Side-chain substitutions in a minibinder against a bacterial ArsR-type protein

The target is a bacterial HTH arsR-type domain-containing protein.

Target sequence: MHATKSEIEMSDVHEHTGPDVGDAHLRLSSHEMTILAETFRLLGDPTRLRILLFCLNVPKAVGDIAESLGLSQTLVSHHLRLLRGARLVRGERQSRQVFYQVADAHVSDMLIDMASHIGEDHSED

Starting binder sequence: SVEEEERFFRREFGPVLDGFLALAERMEREGGEMSPEHEREARRLIREFMRLMRELVQLVERNA

Backbone model:
Amino acid sequence: MHATKSEIEMSDVHEHTGPDVGDAHLRLSSHEMTILAETFRLLGDPTRLRILLFCLNVPKAVGDIAESLGLSQTLVSHHLRLLRGARLVRGERQSRQVFYQVADAHVSDMLIDMASHIGEDHSED
Amino acid sequence: SVEEEERFFRREFGPVLDGFLALAERMEREGGEMSPEHEREARRLIREFMRLMRELVQLVERNA
């Protein structure tokens, strides 16, 4: 028995079972909307997206990211700085290295959803 | 191809990102909070963004 009081009722119609981004009611300020737009701009780069997906579940050091993706460490560091500035990744020092992973459960959930649908779309060739 | 991916992103993501920024500006003019009409537009833009992101991930995986 989970209370639904945390779900804000803004209209008489609560159910949207058609194609939409989710069941939750969106509650964003104009400022948060601008932040979202900027975040989406950063995600729309193939190289940054590869880095972000590689860091999805397990923290990764720059060297491991560069090696796995066939990129220079300088380029990887550049993209990580952009992603960290937008709070899409976070870095944690462990021993002598900084490890990066996706910073937010909302971002990781979105990425997982996209990755899952990719597999479904191409699995039956 | 890198060329095809760049053209795709310019053509497809630009209007969606512009849509988000325009919505943010409208919301600020109208009190800064999300009305039901703002929410409807935001959901439409997010759906289009997610569709494009899935296509981007497909292209990235094919070129890997």
């Amino acid at each position: 028995m989970h209370a639904t009081k945390s779900e804000i009722e803004m209209s008489d119609v609560h159910e949207h079972t058609g194609p939409d981004v989710g069941d939750a009611h969106l509650r964003l300020s104009s400022h948060e909307m601008t932040i979202l737009a900027e975040t989406f701009r950063l995600l729309g780069d193939p190289t940054r997206l590869r880095i972000l997906l590689f860091c999805l579940n397990v923290p990764k050091a720059v060297g491991d990211i560069a090696e796995s993706l066939g990129l220079s460490q300088t380029l990887v560091s550049h993209h990580l700085r952009l992603l960290r500035g937008a709070r899409l990744v976070r870095g944690e020092r462990q021993s002598r290295q900084v490890f990066y992973q996706v910073a937010d459960a909302h971002v990781s959930d979105m990425l997982i959803d996209m990755a899952s649908h990719i597999g479904e779309d191409h699995s039956e060739d | 191809s890198v060329e095809e991916e760049e053209r795709f992103f310019r053509r497809e993501f630009g209007p969606v990102l512009d849509g988000f920024l325009a919505l943010a500006e409208r919301m600020e003019r109208e009190g800064g909070e999300m009305s039901p009409e703002h929410e409807r537009e935001a959901r439409r833009l997010i759906r289009e963004f997610m569709r494009l992101m899935r296509e981007l991930v497909q292209l990235v995986e094919r070129n890997a």

All structures and binding outcomes described here are computed predictions, not measurements.

The first variant, V57I, alters a valine in the binder's second helix that rests against target I118. It tends to leave predicted binding alone, so the starting design remains the incumbent. The slightly larger isoleucine meets target M114 instead, apparently trading one hydrophobic contact for another.

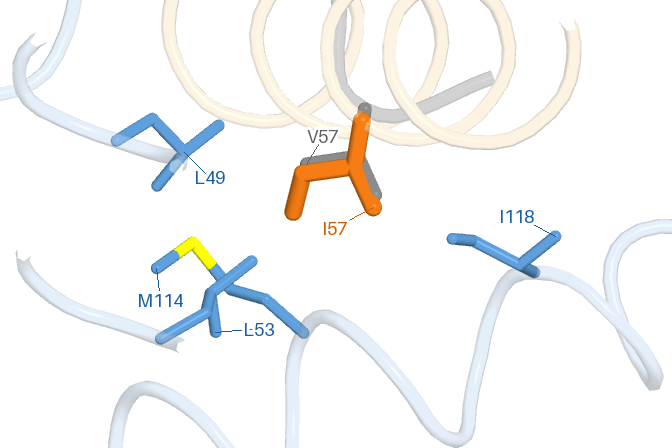
V57I near target M114 and I118, with the old side chain gray, the new one orange and target residues blue. Dashes in these pictures mark polar contacts in a single prediction; only those that persist from model to model count as bonds in the text.

F20L replaces a first-helix phenylalanine lying against target M33, A37 and F40. This variant is predicted to engage the target far more strongly and becomes the incumbent. Leucine keeps the A37 and F40 contacts, while binder A42 and I46 now reach target M33 and L36, respectively. The smaller side chain may let the second helix settle closer.

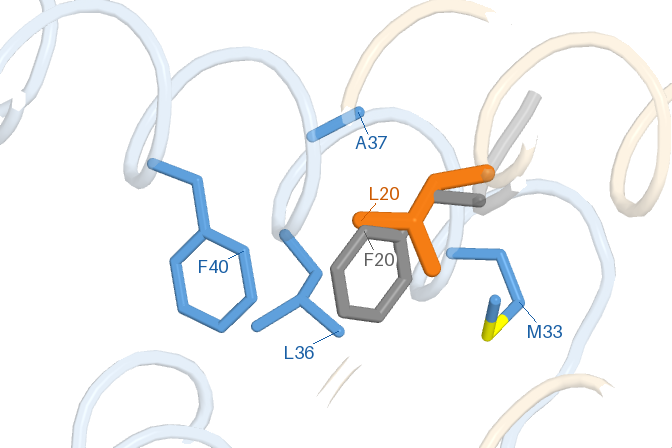
F20L beside target M33, L36, A37 and F40.

F13I changes another first-helix phenylalanine, which touches target G44. The modelled complex forms far more readily, and the mutation is kept. Isoleucine makes no consistent contact here, but binder E5 gains target P46, and binder F9 gains target R41 and G44. Removing the ring plausibly lets this end of the helix reseat.

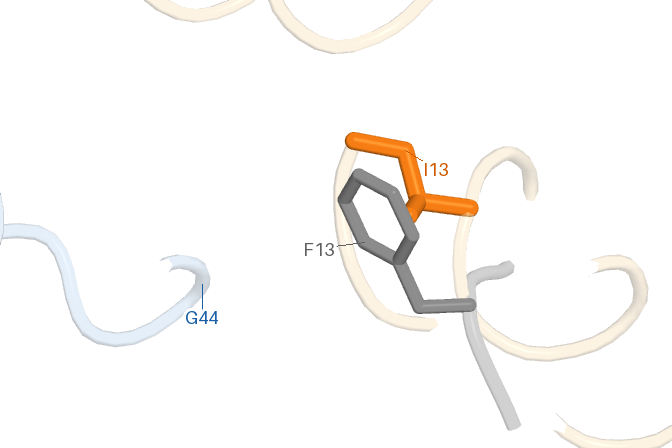
F13I beside target G44.

In F9S+M53L, the outgoing phenylalanine touches target R41 and G44, and the second-helix methionine touches target L43, L49 and M114. The pair outperforms the incumbent in predicted binding and is carried forward. Serine hydrogen-bonds to the G44 backbone, leucine retains methionine's partners, and binder R47 and R54 gain bonds to the target backbone. These polar contacts may explain the gain, though neither mutation is tested alone.

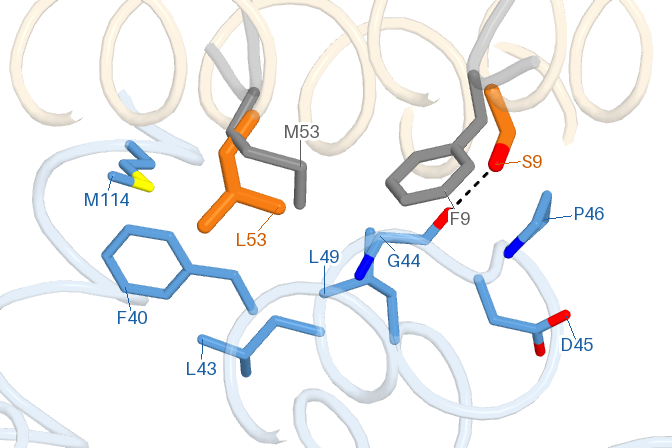
F9S+M53L among target L43, G44, L49 and M114.

L20R+L56K replaces leucines that contact target A37 and F40, and G44 and L49, respectively. The predicted verdict is a large loss. No reliable binding arrangement emerges, so new contacts cannot be assigned. Burying positive charge in these nonpolar patches is probably costly, but either mutation could be responsible.

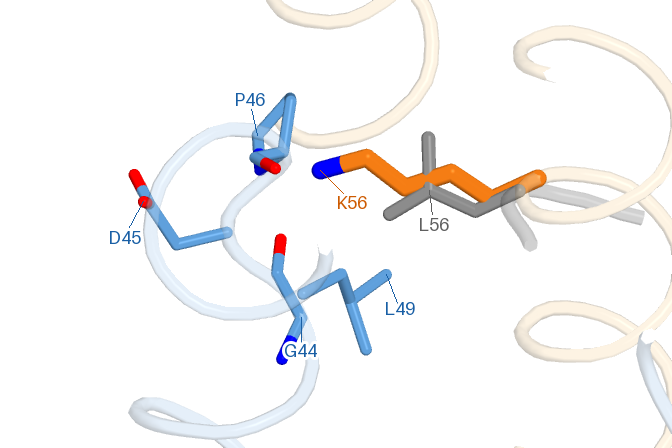
L56K laid onto the incumbent's pose, near target G44, P46 and L49.

L23F+E39H alters a first-helix leucine touching target M33 and a second-helix glutamate that lies against target L26 and hydrogen-bonds to its backbone. The design is now expected to bind less readily. Phenylalanine still meets M33, but histidine only grazes the target loop, and binder G32 loses its backbone bond to target S30. Lost hydrogen bonding or crowding by the phenylalanine could account for this.

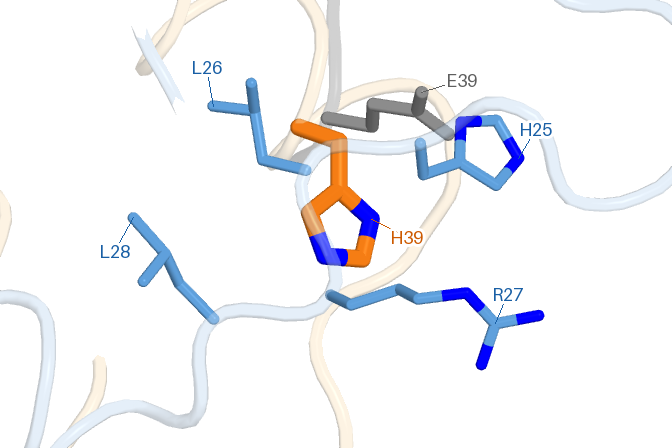
E39H beside target L26, R27 and L28.

Consider M27L+I46A, where the first-helix methionine contacts target S29, S30 and M33, and the second-helix isoleucine contacts target T17, L36 and F40. Predicted binding worsens sharply. Leucine retains only S30, alanine scarcely reaches F40, and the backbone bond from binder G32 disappears. Together the mutations probably leave the interface underfilled.

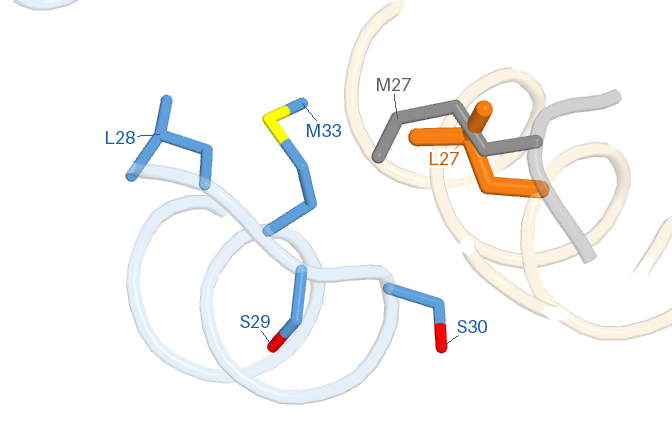
M27L beside target S29, S30 and M33.

A42L enlarges a second-helix alanine that touches target M33. The variant is modelled to engage the target about as strongly as the incumbent, which stays. Leucine reaches target L26 and L28, but binder M27 and G32 lose hold of target S30, so the changes may cancel.

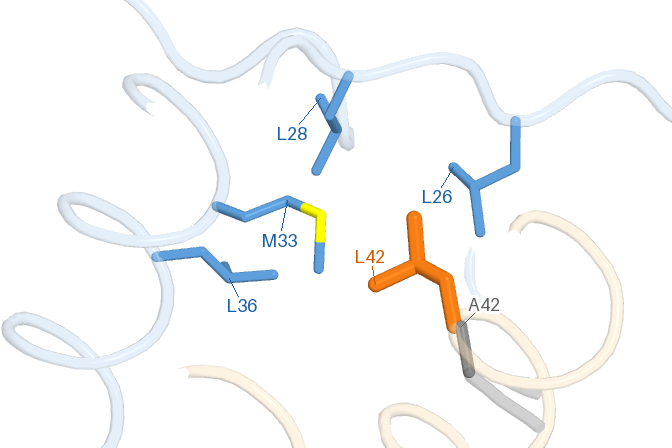
A42L among target L26, L28, M33 and L36.

M27S shortens the methionine spanning target S29, S30 and M33. The variant is predicted to associate less readily than the incumbent. Serine reaches only S30, and binder L23 and M34 lose target M33 and L26, respectively. Methionine's long nonpolar chain thus appears to support the surrounding packing.

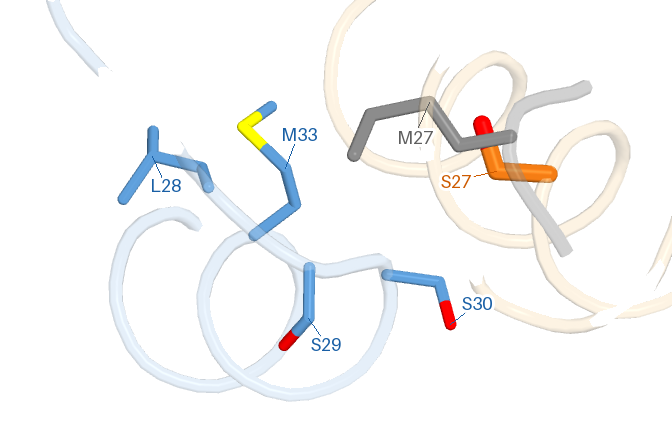
M27S beside target S29, S30 and M33.

A24V adds bulk to a first-helix alanine facing target M33 and T34. It roughly matches the incumbent in predicted binding and is not adopted. Valine keeps only M33, and binder L21 and L23 lose contacts, suggesting that it fits through small rearrangements.

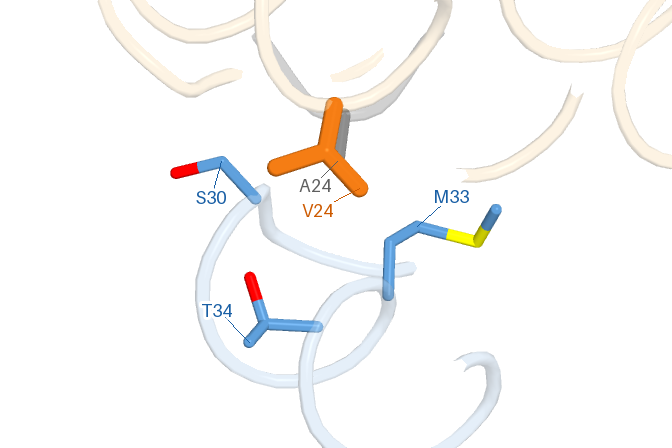
A24V beside target S30, M33 and T34.

E28K+E61L replaces a first-helix glutamate that skims target S30 and a second-helix glutamate lying against target L53 and A115. The computed verdict is neutral, and the incumbent stands. Both new residues keep the same partners, so neither negative charge seems essential.

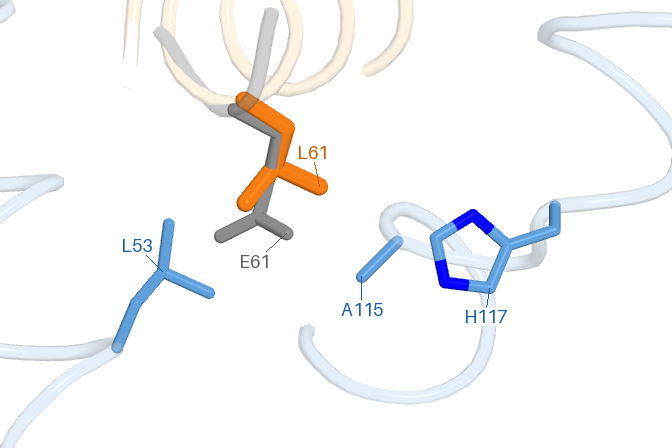
E61L near target L53, A115 and H117.

A24L+L56Y enlarges both the alanine facing target M33 and T34 and the leucine facing target G44 and L49. The design is now predicted to bind far less readily and cannot be placed on the target with confidence. Crowding at either site is plausible, although there are no dependable contacts to confirm it.

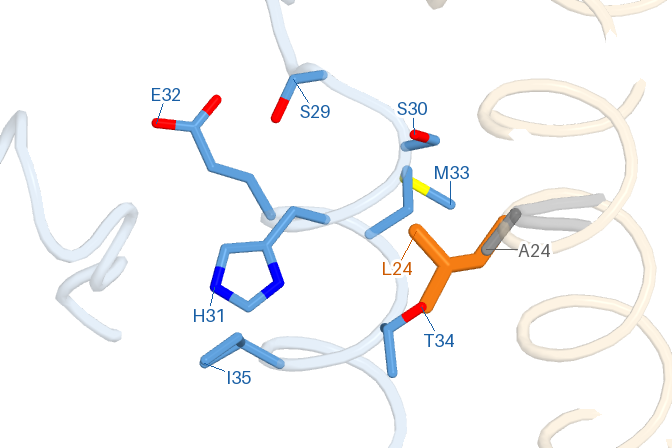
A24L laid onto the incumbent's pose, near target S30, M33 and T34.

Consider next V57R+Q58Y in the second helix. The valine sits among target L49, L53, M114 and A115, while the glutamine bonds to the M114 backbone and touches target H117. The pair tends to worsen predicted binding. Arginine keeps target L53 and M114 and bonds to the backbone of target L111, but tyrosine finds no stable partner. The new bond probably cannot repay the lost packing and glutamine bond.

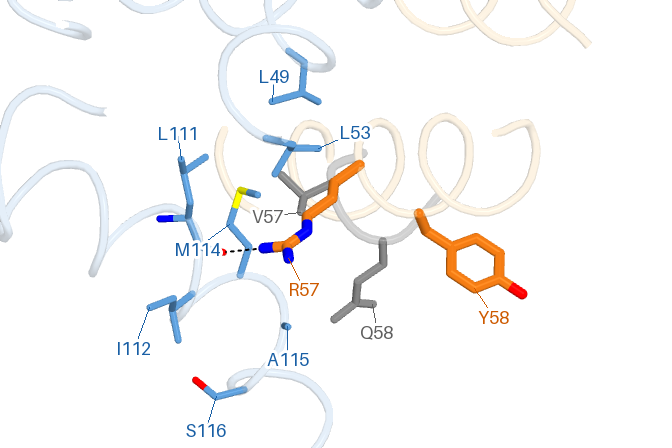
V57R+Q58Y among target L49, L53, L111, M114 and A115.

I46V trims the isoleucine contacting target T17, L36 and F40. The variant is expected to engage the target about as strongly as the incumbent and is not retained. Valine holds only F40, which may be the contact that matters most here.

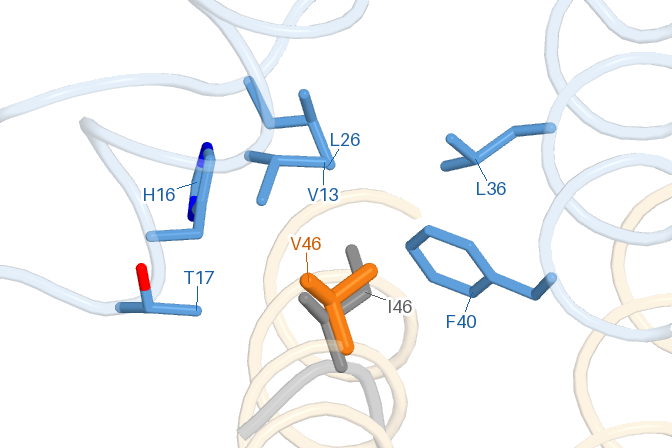
I46V near target T17, L36 and F40.

L23V+R43Y changes the leucine on target M33 and a second-helix arginine that touches target L26 and bonds to the backbones of target H16 and A24. Modelled association is essentially unchanged, and the incumbent stays. Valine preserves the M33 contact, while tyrosine leans on target T17, perhaps offsetting the lost bonds.

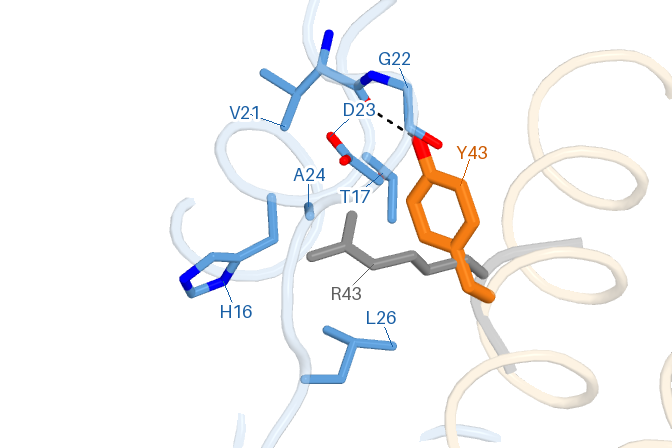
R43Y among target H16, T17, A24 and L26.

R47P removes a second-helix arginine that hydrogen-bonds to the backbones of target T17 and G18. The variant about equals the incumbent in predicted binding and does not replace it. Proline makes no lasting target contact and usually strains a helix, so the contacts do not readily explain this tolerance.

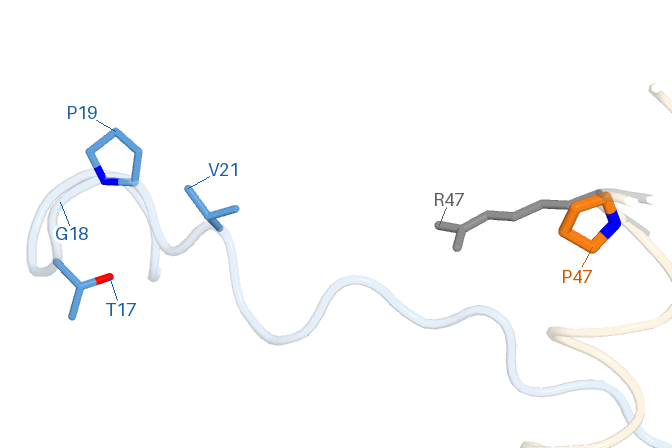
R47P near target T17, G18 and P19.

M50F replaces a second-helix methionine resting on target F40 and M110. The predicted verdict is neutral, leaving the incumbent in place. The ring keeps both partners and adds target M10, V13, H14 and M114, suggesting that broader contact alone need not improve a design.

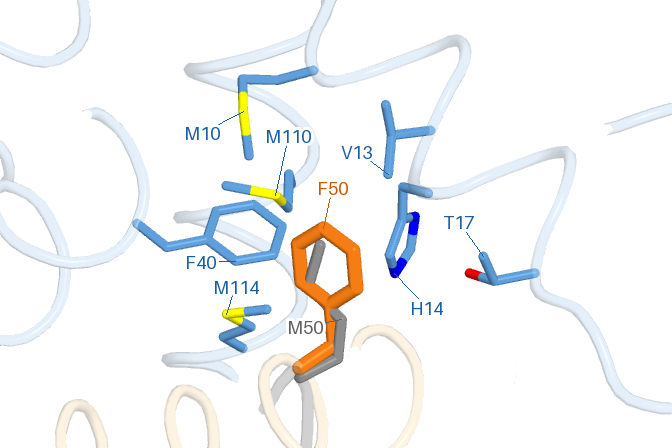
M50F among target M10, V13, H14, F40, M110 and M114.

The best design overall carries F9S+F13I+F20L+M53L. It has a confidently modelled interface and is predicted to bind far better than the start.

Final binder sequence: SVEEEERFSRREIGPVLDGLLALAERMEREGGEMSPEHEREARRLIREFMRLLRELVQLVERNA

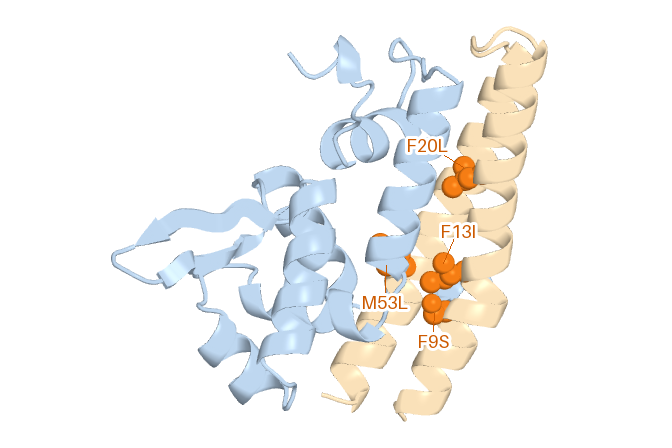
The final complex, with the target pale blue, the binder pale orange and the side chains changed by F9S+F13I+F20L+M53L as orange spheres.

The predictions favor a binder that lays closely fitting hydrophobic side chains along target M33, A37, F40, L43, L49 and M114. Binder L17, L20 and M27 carry this surface on the first helix, and I46, F49, M50, L53, L56 and V57 on the second. Leucine at binder position 20 and isoleucine at 13 are strongly preferred to phenylalanine, methionine suits 27, and serine at 9 is favored together with leucine at 53. Positions 24 and 46 both accept valine.

Around this core, binder S9, G32, E39 and Q58 hydrogen-bond to the target backbone and seem worth preserving, whereas the bonds from binder R43 or R47 appear dispensable. The predictions argue against shortening binder M27. On the less specific evidence of paired mutations, they also discourage positive charge at 20, 56 or 57, much greater bulk at 24 or 56, and alanine at 46.